# Shaping a helical minibinder against CheW

The target is the chemotaxis protein CheW from Cohnella: MSATTDQYVKLEVAGQRYAIRIEEIGEIIKPQHVTAIPGSKPHILGVTNVRGNMVPIVSLRYQMGIEETEMTSMARIIVVDHRGEQVGVKVDGVSQVVQLTSVQPAEGAQAMRDGFNCEGIGHTEEGLLGILSLSRILEGQAWLES

The starting binder has 75 residues: NNYDLDDEEDPKKLIKIILELVRDFAKEVGSPELYDFFKFLVDEMKKEGMSYKQILKQAISLFKFIRKDFESRLQ

Predicted complex (target, then binder):
Amino acid sequence: MSATTDQYVKLEVAGQRYAIRIEEIGEIIKPQHVTAIPGSKPHILGVTNVRGNMVPIVSLRYQMGIEETEMTSMARIIVVDHRGEQVGVKVDGVSQVVQLTSVQPAEGAQAMRDGFNCEGIGHTEEGLLGILSLSRILEGQAWLES
Amino acid sequence: NNYDLDDEEDPKKLIKIILELVRDFAKEVGSPELYDFFKFLVDEMKKEGMSYKQILKQAISLFKFIRKDFESRLQ
């Protein structure tokens, strides 16, 4: 149908590469200061100002059960705009837009049980990528509930 | 007559109410620093020249996020 609906962005977490649909991304910003929220869960890094909006920032590493690292210059914050609320997701890196040659959906609902929302497996020239849904990851962590 | 939410006075009053709700919540969850954090953020938004209406919107949105975070600890 439309080629633009098949585009993904490659991201990196702890040496592993994943893909997210480009439609999920409101914007991608470089590392900036994040002010910690006292008493928040470890996966919530704090808040930062994104063009005049106080946007909470969450760690994809912690969501995947991996220790958080210092904010390196290679890190990126992917701002997701879901149901009118902005949330930033810190990742270790973002590289390029890719088209996947095929996508195999994750089998059954059990793919959602370990706090790691992998929707499927995509194929590229360079190998396989796990496909993530940031909106579903955030929804499963209770922020995107109404 | 129903001009209250667009009035600078009304958003100011609502910000104070939100801060009181944050204070009560901070006590309930055992994180007293959360109240000072919100006061700090409101002051920073004022320094940046945000209208009280904009500050109220940001404070409400952030408080909703924080409440859900603390409530999700049971999971």

The binder's second and third helices face a site made mostly of loops and strands. CheW offers a loop running from T35 to I44, a hydrophobic surface formed by V47, M54 and P56, a polar turn around N49, G52 and N53, and the acidic E85. Every structure and every effect on binding described here is computed by a predictive model, and none is measured.

Each design makes one or two swaps in the binder and is compared with the incumbent, the best design so far.

## The target's turn and loop

Binder Q58, on helix 3, hydrogen-bonds to CheW's N53 and the backbone of its M54. How does Q58M affect the predicted favourability of binding? It is essentially unaffected, so the starting design stays. Methionine lies against target G52, N53 and M54, while binder L41, S61 and I66 lose contacts. The new packing may roughly repay those losses and the missing hydrogen bonds.

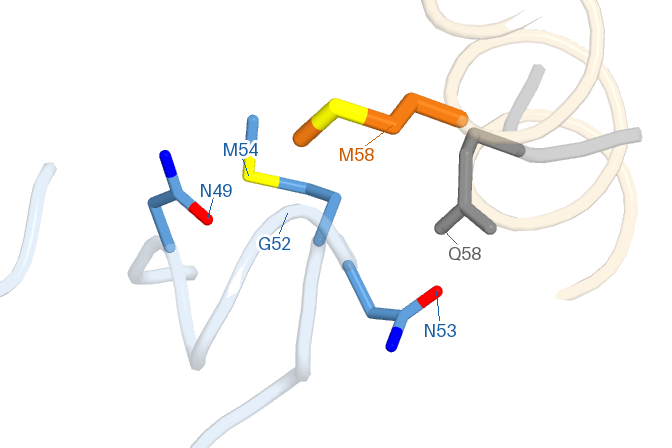
Q58M beside target N49, G52, N53 and M54, with the old side chain gray, the new one orange and target residues blue. These views use one predicted model apiece and draw its polar contacts as dashes; the text follows the consensus of the predictions, so the two can differ.

Binder S31 sits in a loop and only grazes CheW's G39. Is S31E bad news for binding? No, the prediction is good news, and this design becomes the incumbent. Glutamate settles against target G39, probably thanks to its longer reach, although binder K68 loses a hydrogen bond to the backbone of target E145.

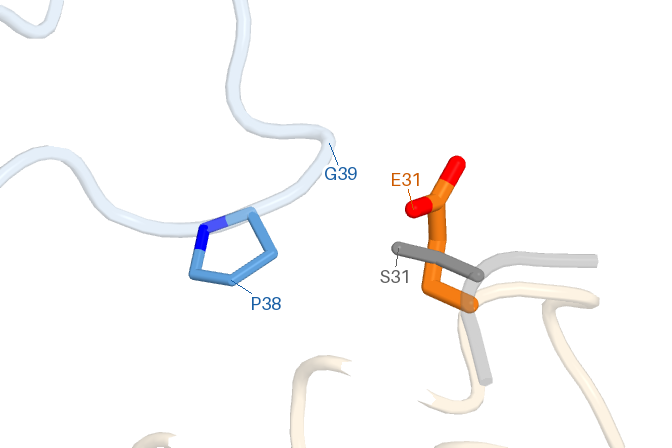
S31E with target P38 and G39.

## Along helix 3

Binder F65 rests on CheW's I44 and P56, while binder R73 hydrogen-bonds to the target's G39 backbone and leans on its K41. Would F65M with R73Y bind any differently from the incumbent? Yes, more weakly, by prediction. Methionine keeps target P56 but trades I44 for W143, and tyrosine keeps the backbone bond but leaves target K41. A flexible chain may replace the phenyl ring poorly, though either swap could be responsible.

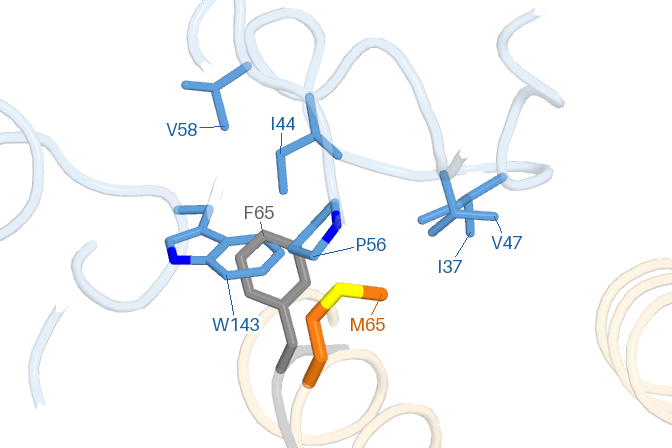
F65M among target I37, I44, V47, P56, V58 and W143.

Binder Q58 bonds to CheW's N53 and M54, and binder R73 to CheW's G39. Is Q58N with R73I an improvement? Yes, a large predicted improvement, and both swaps carry forward. Asparagine bonds to the backbones of target G52 and M54, while isoleucine scarcely reaches target G39. Binder E31, L41 and M50 gain contacts with target P38, M54 and G52, respectively. The shorter amide plausibly draws the turn closer, but the pair shares the credit.

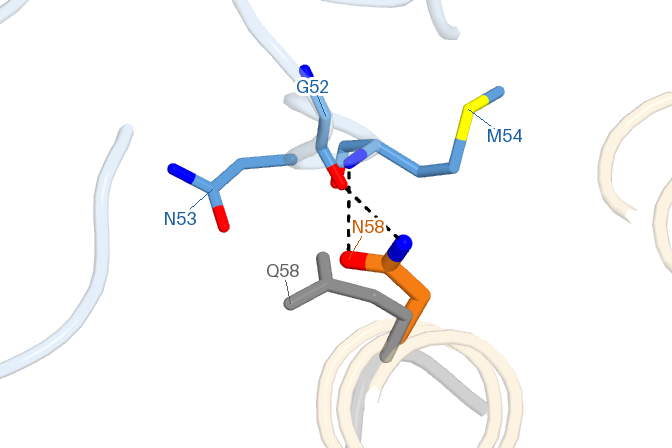
Q58N with target G52, N53 and M54.

Binder N58 now holds that turn, and binder D69 lies against CheW's S40, K41 and I44, bonding to the K41 backbone. Should we expect N58Y with D69H to boost binding? No, expect a steep decline. The model cannot place this binder reliably, so there are no new contacts to interpret. Both rings may be too bulky for these positions.

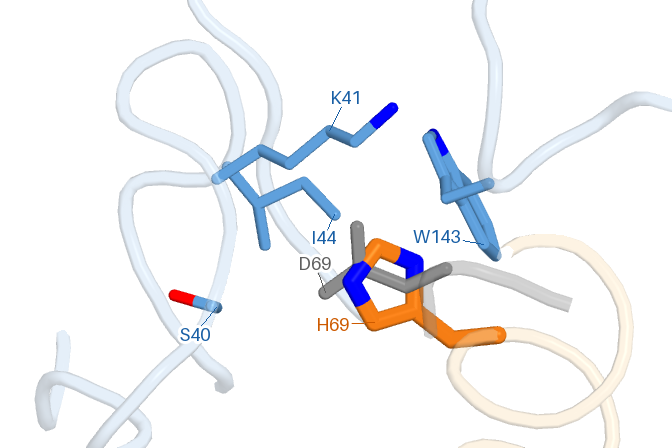
D69H with target S40, K41, I44 and W143.

Binder F70 covers CheW's G39 and S40. What does F70I do to the favourability of binding? The computed favourability falls sharply. Isoleucine only brushes target G39, although binder I73 picks up target K41. Glycine leaves its backbone exposed, and a flat ring probably covers that surface better than a short, branched chain.

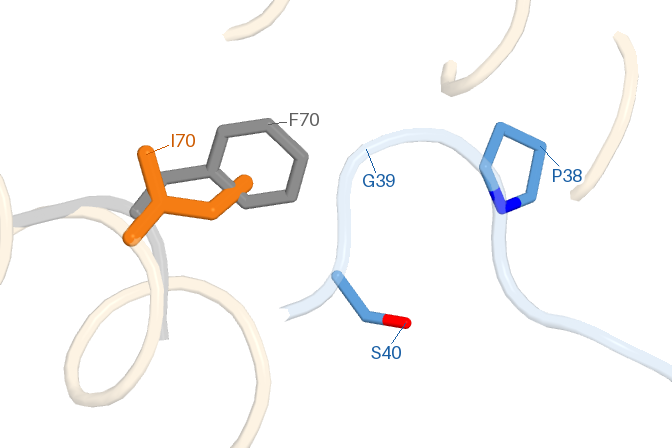
F70I with target P38, G39 and S40.

Binder E31 touches CheW's P38 and G39, next to where binder F70 lies. Might E31D with F70Y be bad news? Yes, predicted binding weakens. Aspartate retains only target P38, tyrosine hardly meets the loop, and binder L41 and D69 each lose a contact. Shorter reach, an awkward hydroxyl or both could explain it.

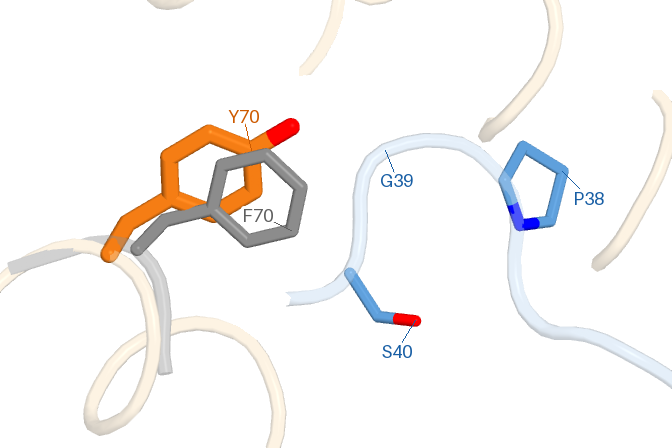
F70Y with target P38, G39 and S40.

Binder S61 hydrogen-bonds to CheW's E85, and binder F70 still covers the target loop. Would S61V with F70I bind any differently? Yes, far more weakly in the model. Valine has no hydroxyl and finds no lasting partner, while isoleucine skims target P38 and G39. F70I alone already causes a large drop, so the cost of S61V is unclear.

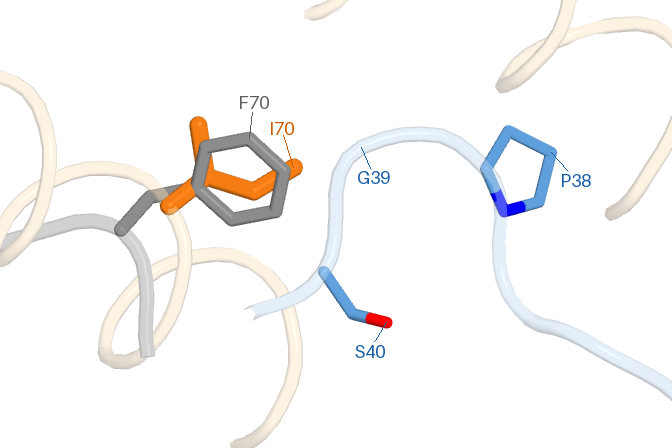
F70I near target P38, G39 and S40.

## Helix 2 and its neighbours

Binder F37, on helix 2, nestles among CheW's T35, I37, P38 and V47, whereas binder K57, on helix 3, has no regular target partner. Does F37D with K57R improve on the incumbent? No, it is a long step backward in predicted binding, and no dependable arrangement of the complex emerges. Putting a charge into a largely hydrophobic patch is the likelier cause, though neither swap is tested alone.

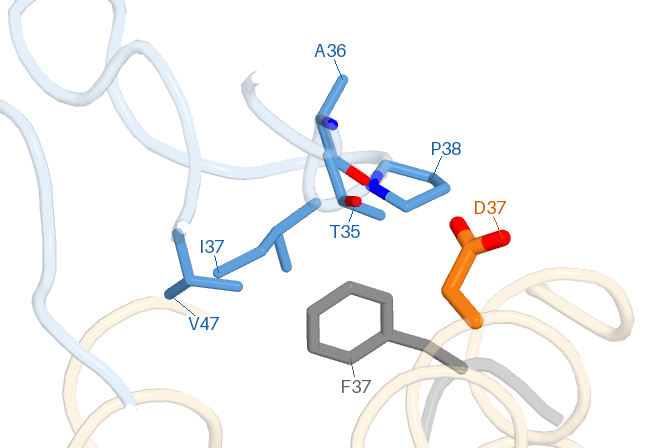
F37D among target T35, A36, I37, P38 and V47.

Binder F40 just reaches CheW's T35, and binder K64, on helix 3, forms a salt bridge with CheW's E85. Is a boost likely from F40W with K64G? No, expect a decline. Tryptophan makes fuller contact with target T35, but the salt bridge disappears and binder L41, D69 and F70 lose contacts. Besides removing a charge, glycine may loosen the helix.

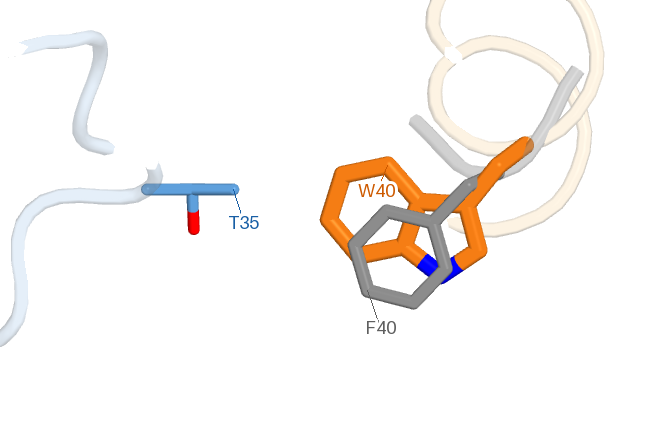
F40W beside target T35.

Binder M45 lies against CheW's M54, while binder K64 pairs with CheW's E85. How does the favourability of binding respond to M45W with K64Y? It is predicted to go down. Tryptophan keeps the M54 contact, but tyrosine only grazes target E85. Despite some gains elsewhere, binder L41 and L62 leave target V47, and binder S61 loses its hydrogen bond. Extra bulk may shift the helices, and the lost charge may also matter.

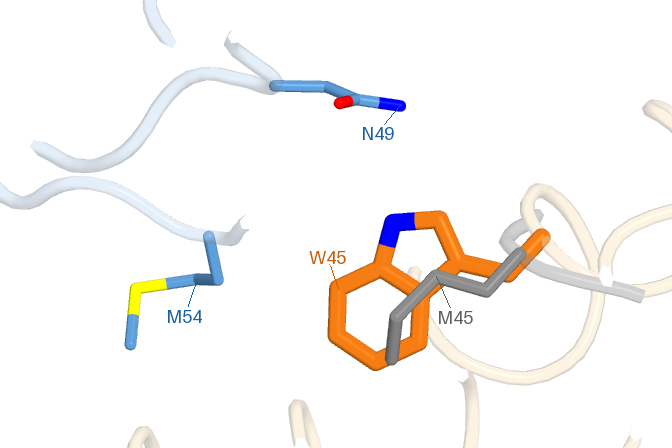
M45W with target N49 and M54.

Binder L41 spans CheW's V47 and M54, and binder N58 bonds to the turn's backbone. May I ask whether L41V with N58L is bad news? Yes, the prediction is very bad news, with no trustworthy placement of the binder. Valine has less reach and leucine's side chain cannot hydrogen-bond, so either could undermine this patch.

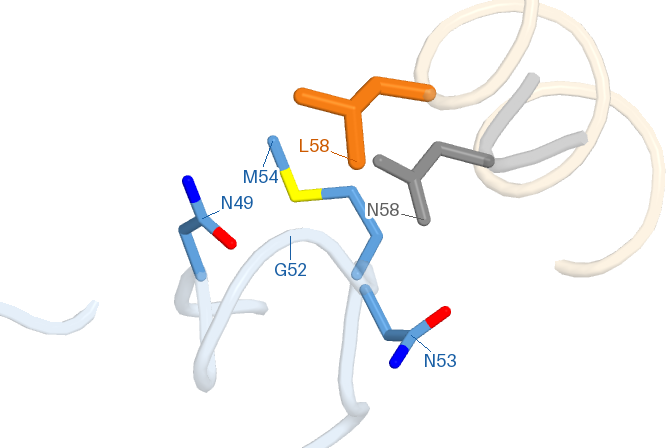
N58L with target N49, G52, N53 and M54.

Binder E48 hydrogen-bonds to CheW's N49, near binder N58's bonds to target G52 and M54. Would E48N with N58Q change how the binder holds on? Yes, it is predicted to bind much more weakly. Binder N48 has no stable partner, and glutamine bonds to target N53 and M54, giving up G52. This fits a preference for the shorter amide at 58, though the loss at 48 may contribute.

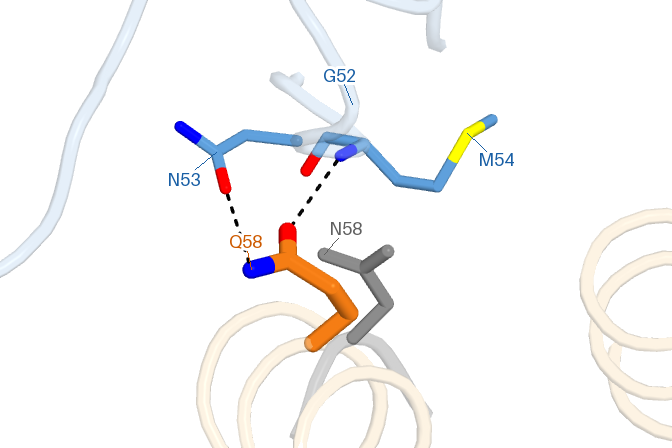
N58Q with target G52, N53 and M54.

Binder F40 makes only glancing contact with CheW's T35. Is the F40Y design an improvement? No, its predicted binding is on par, and the incumbent stays. Tyrosine touches T35 just as lightly, and binder K68 gains target W143 without evident benefit. The hydroxyl seems to add little at this rim position.

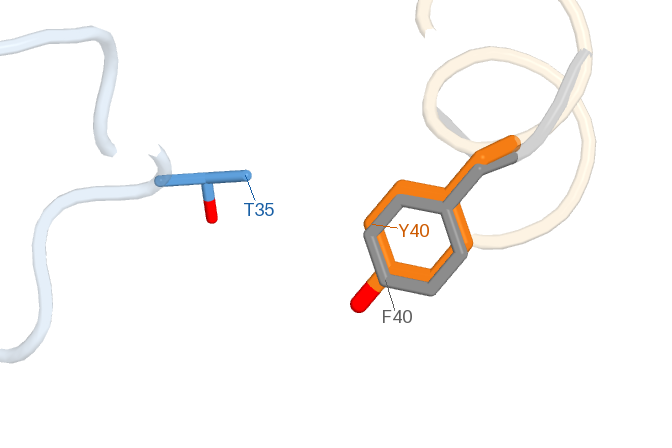
F40Y beside target T35.

On helix 3, binder Q54 bonds to the backbone of CheW's G52, and binder F70 covers CheW's G39 and S40. Should we expect a boost from Q54T with F70L? No, expect weaker binding. Both replacements merely brush their old partners, and binder L41 loses target M54. Threonine is probably too short for the bond, and leucine may lack the flat face that suits the loop.

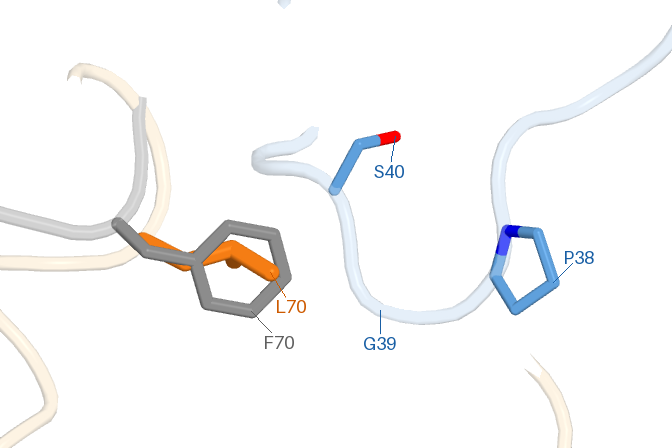
F70L with target P38, G39 and S40.

Back on helix 2, binder M45 meets CheW's M54. Which way does M45S move the favourability of binding? Downward, according to the model. Serine makes no lasting contact, and binder E48 loses its bond to target N49. Methionine's long, flexible chain likely supplies packing that also steadies this neighbouring bond.

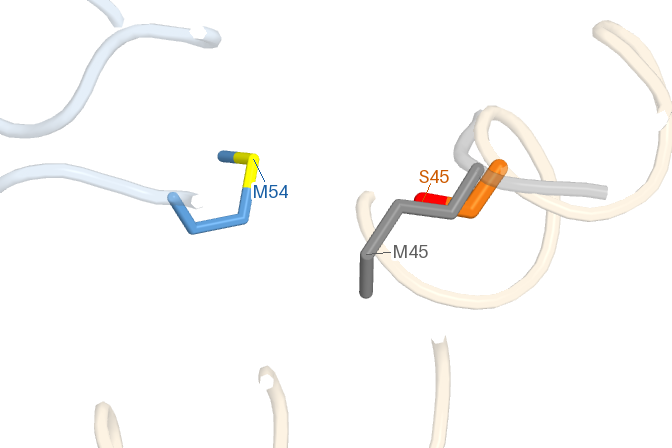
M45S beside target M54.

## The contact face of helix 3

Binder I66 rests on CheW's I37, and binder I73 scarcely reaches CheW's G39. Is I66V with I73R bad news? No, it is good news for predicted binding, and both swaps enter the incumbent. Valine only grazes target I37, while arginine restores the hydrogen bond to the target's G39 backbone. That bond may outweigh the lost packing, although the swaps are not tested separately.

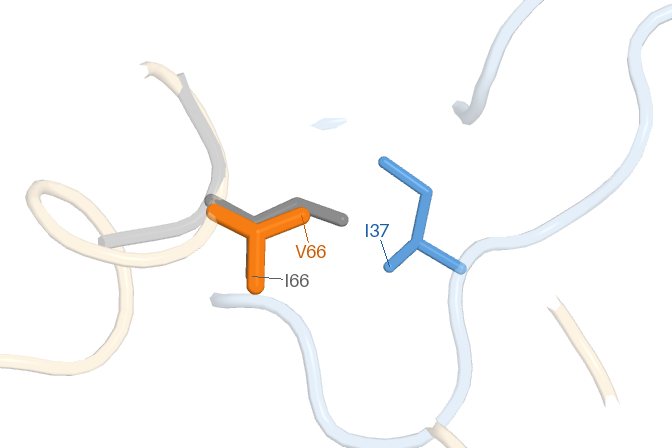
I66V beside target I37.

Binder R73 now bonds to CheW's G39 backbone. Would R73Q bind any differently from the incumbent? Yes, the modelled binding is weaker. Glutamine keeps the bond and touches target K41, binder V66 and S72 gain contacts, and binder F70 loses target S40. With more gained than lost, the contacts do not readily explain the decline.

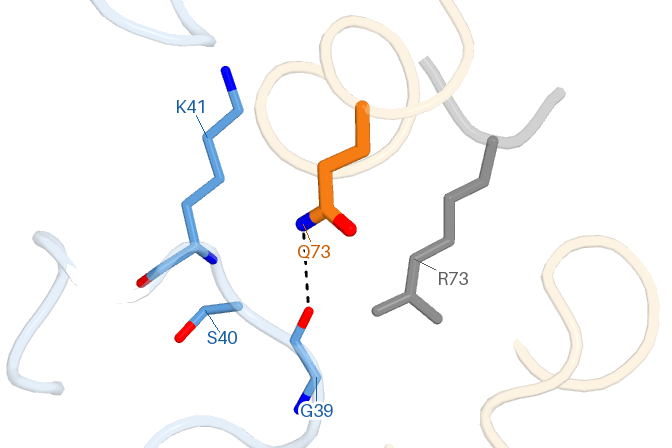
R73Q with target G39, S40 and K41, the old binder laid onto the new pose.

Binder N58 bonds to the backbones of CheW's G52 and M54, and binder L62 sits on CheW's V47. Is N58H with L62M an improvement? No, it is predicted to be a large step backward. Histidine bonds to target N53 but loses both backbone bonds, while methionine keeps target V47 and adds P56. Binder E31, L41 and Q54 also lose contacts. The ring may hold the turn away, though methionine could share the blame.

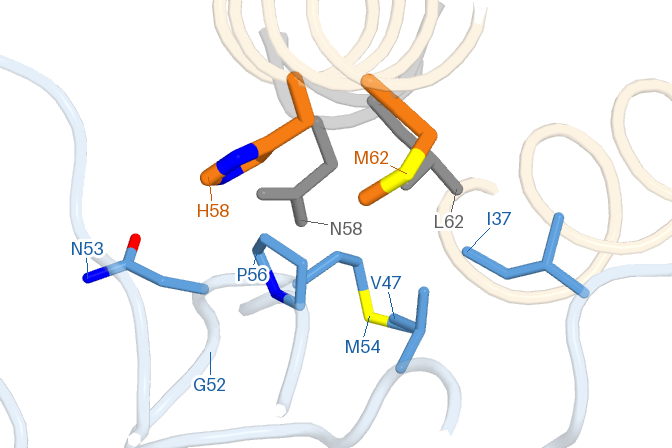
N58H and L62M with target I37, V47, G52, N53, M54 and P56.

## The whole interface

The best design carries S31E, Q58N and I66V, with arginine back at 73, and is predicted to bind far better than the start, through a confidently modelled interface.

Its sequence is: NNYDLDDEEDPKKLIKIILELVRDFAKEVGEPELYDFFKFLVDEMKKEGMSYKQILKNAISLFKFVRKDFESRLQ

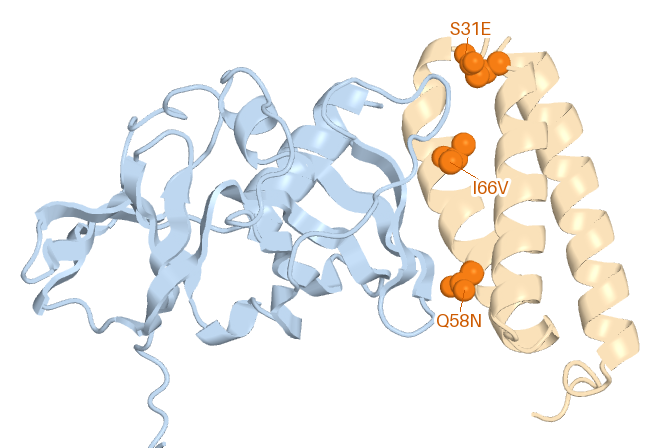
The final complex, with CheW pale blue, the binder pale orange and side chains that differ from the start as orange spheres.

What, then, does CheW want from a binder? Along its T35 to I44 loop, the predictions favor phenylalanines at binder positions 37 and 70, a far-reaching glutamate at 31, and an arginine at 73 that bonds to the backbone. Single swaps support the choices at 31, 70 and 73. Binder D69 adds another backbone bond, while the rim position 40 accepts phenylalanine or tyrosine.

Over the hydrophobic surface, the favored design keeps binder L41, M45, L62 and F65, with M45 tested alone. At the turn, the predictions favor a short amide at binder position 58 that bonds to the target's backbone, flanked by binder E48 and Q54. Opposite CheW's E85, they favor a hydroxyl at 61 and a positive charge at 64. Most of these preferences rest on paired swaps and are less certain.

The predictions argue against a charge at binder position 37, rings at 58, a small polar residue at 45, losing the salt bridge at 64, and trading the flat ring at 70 for an aliphatic chain.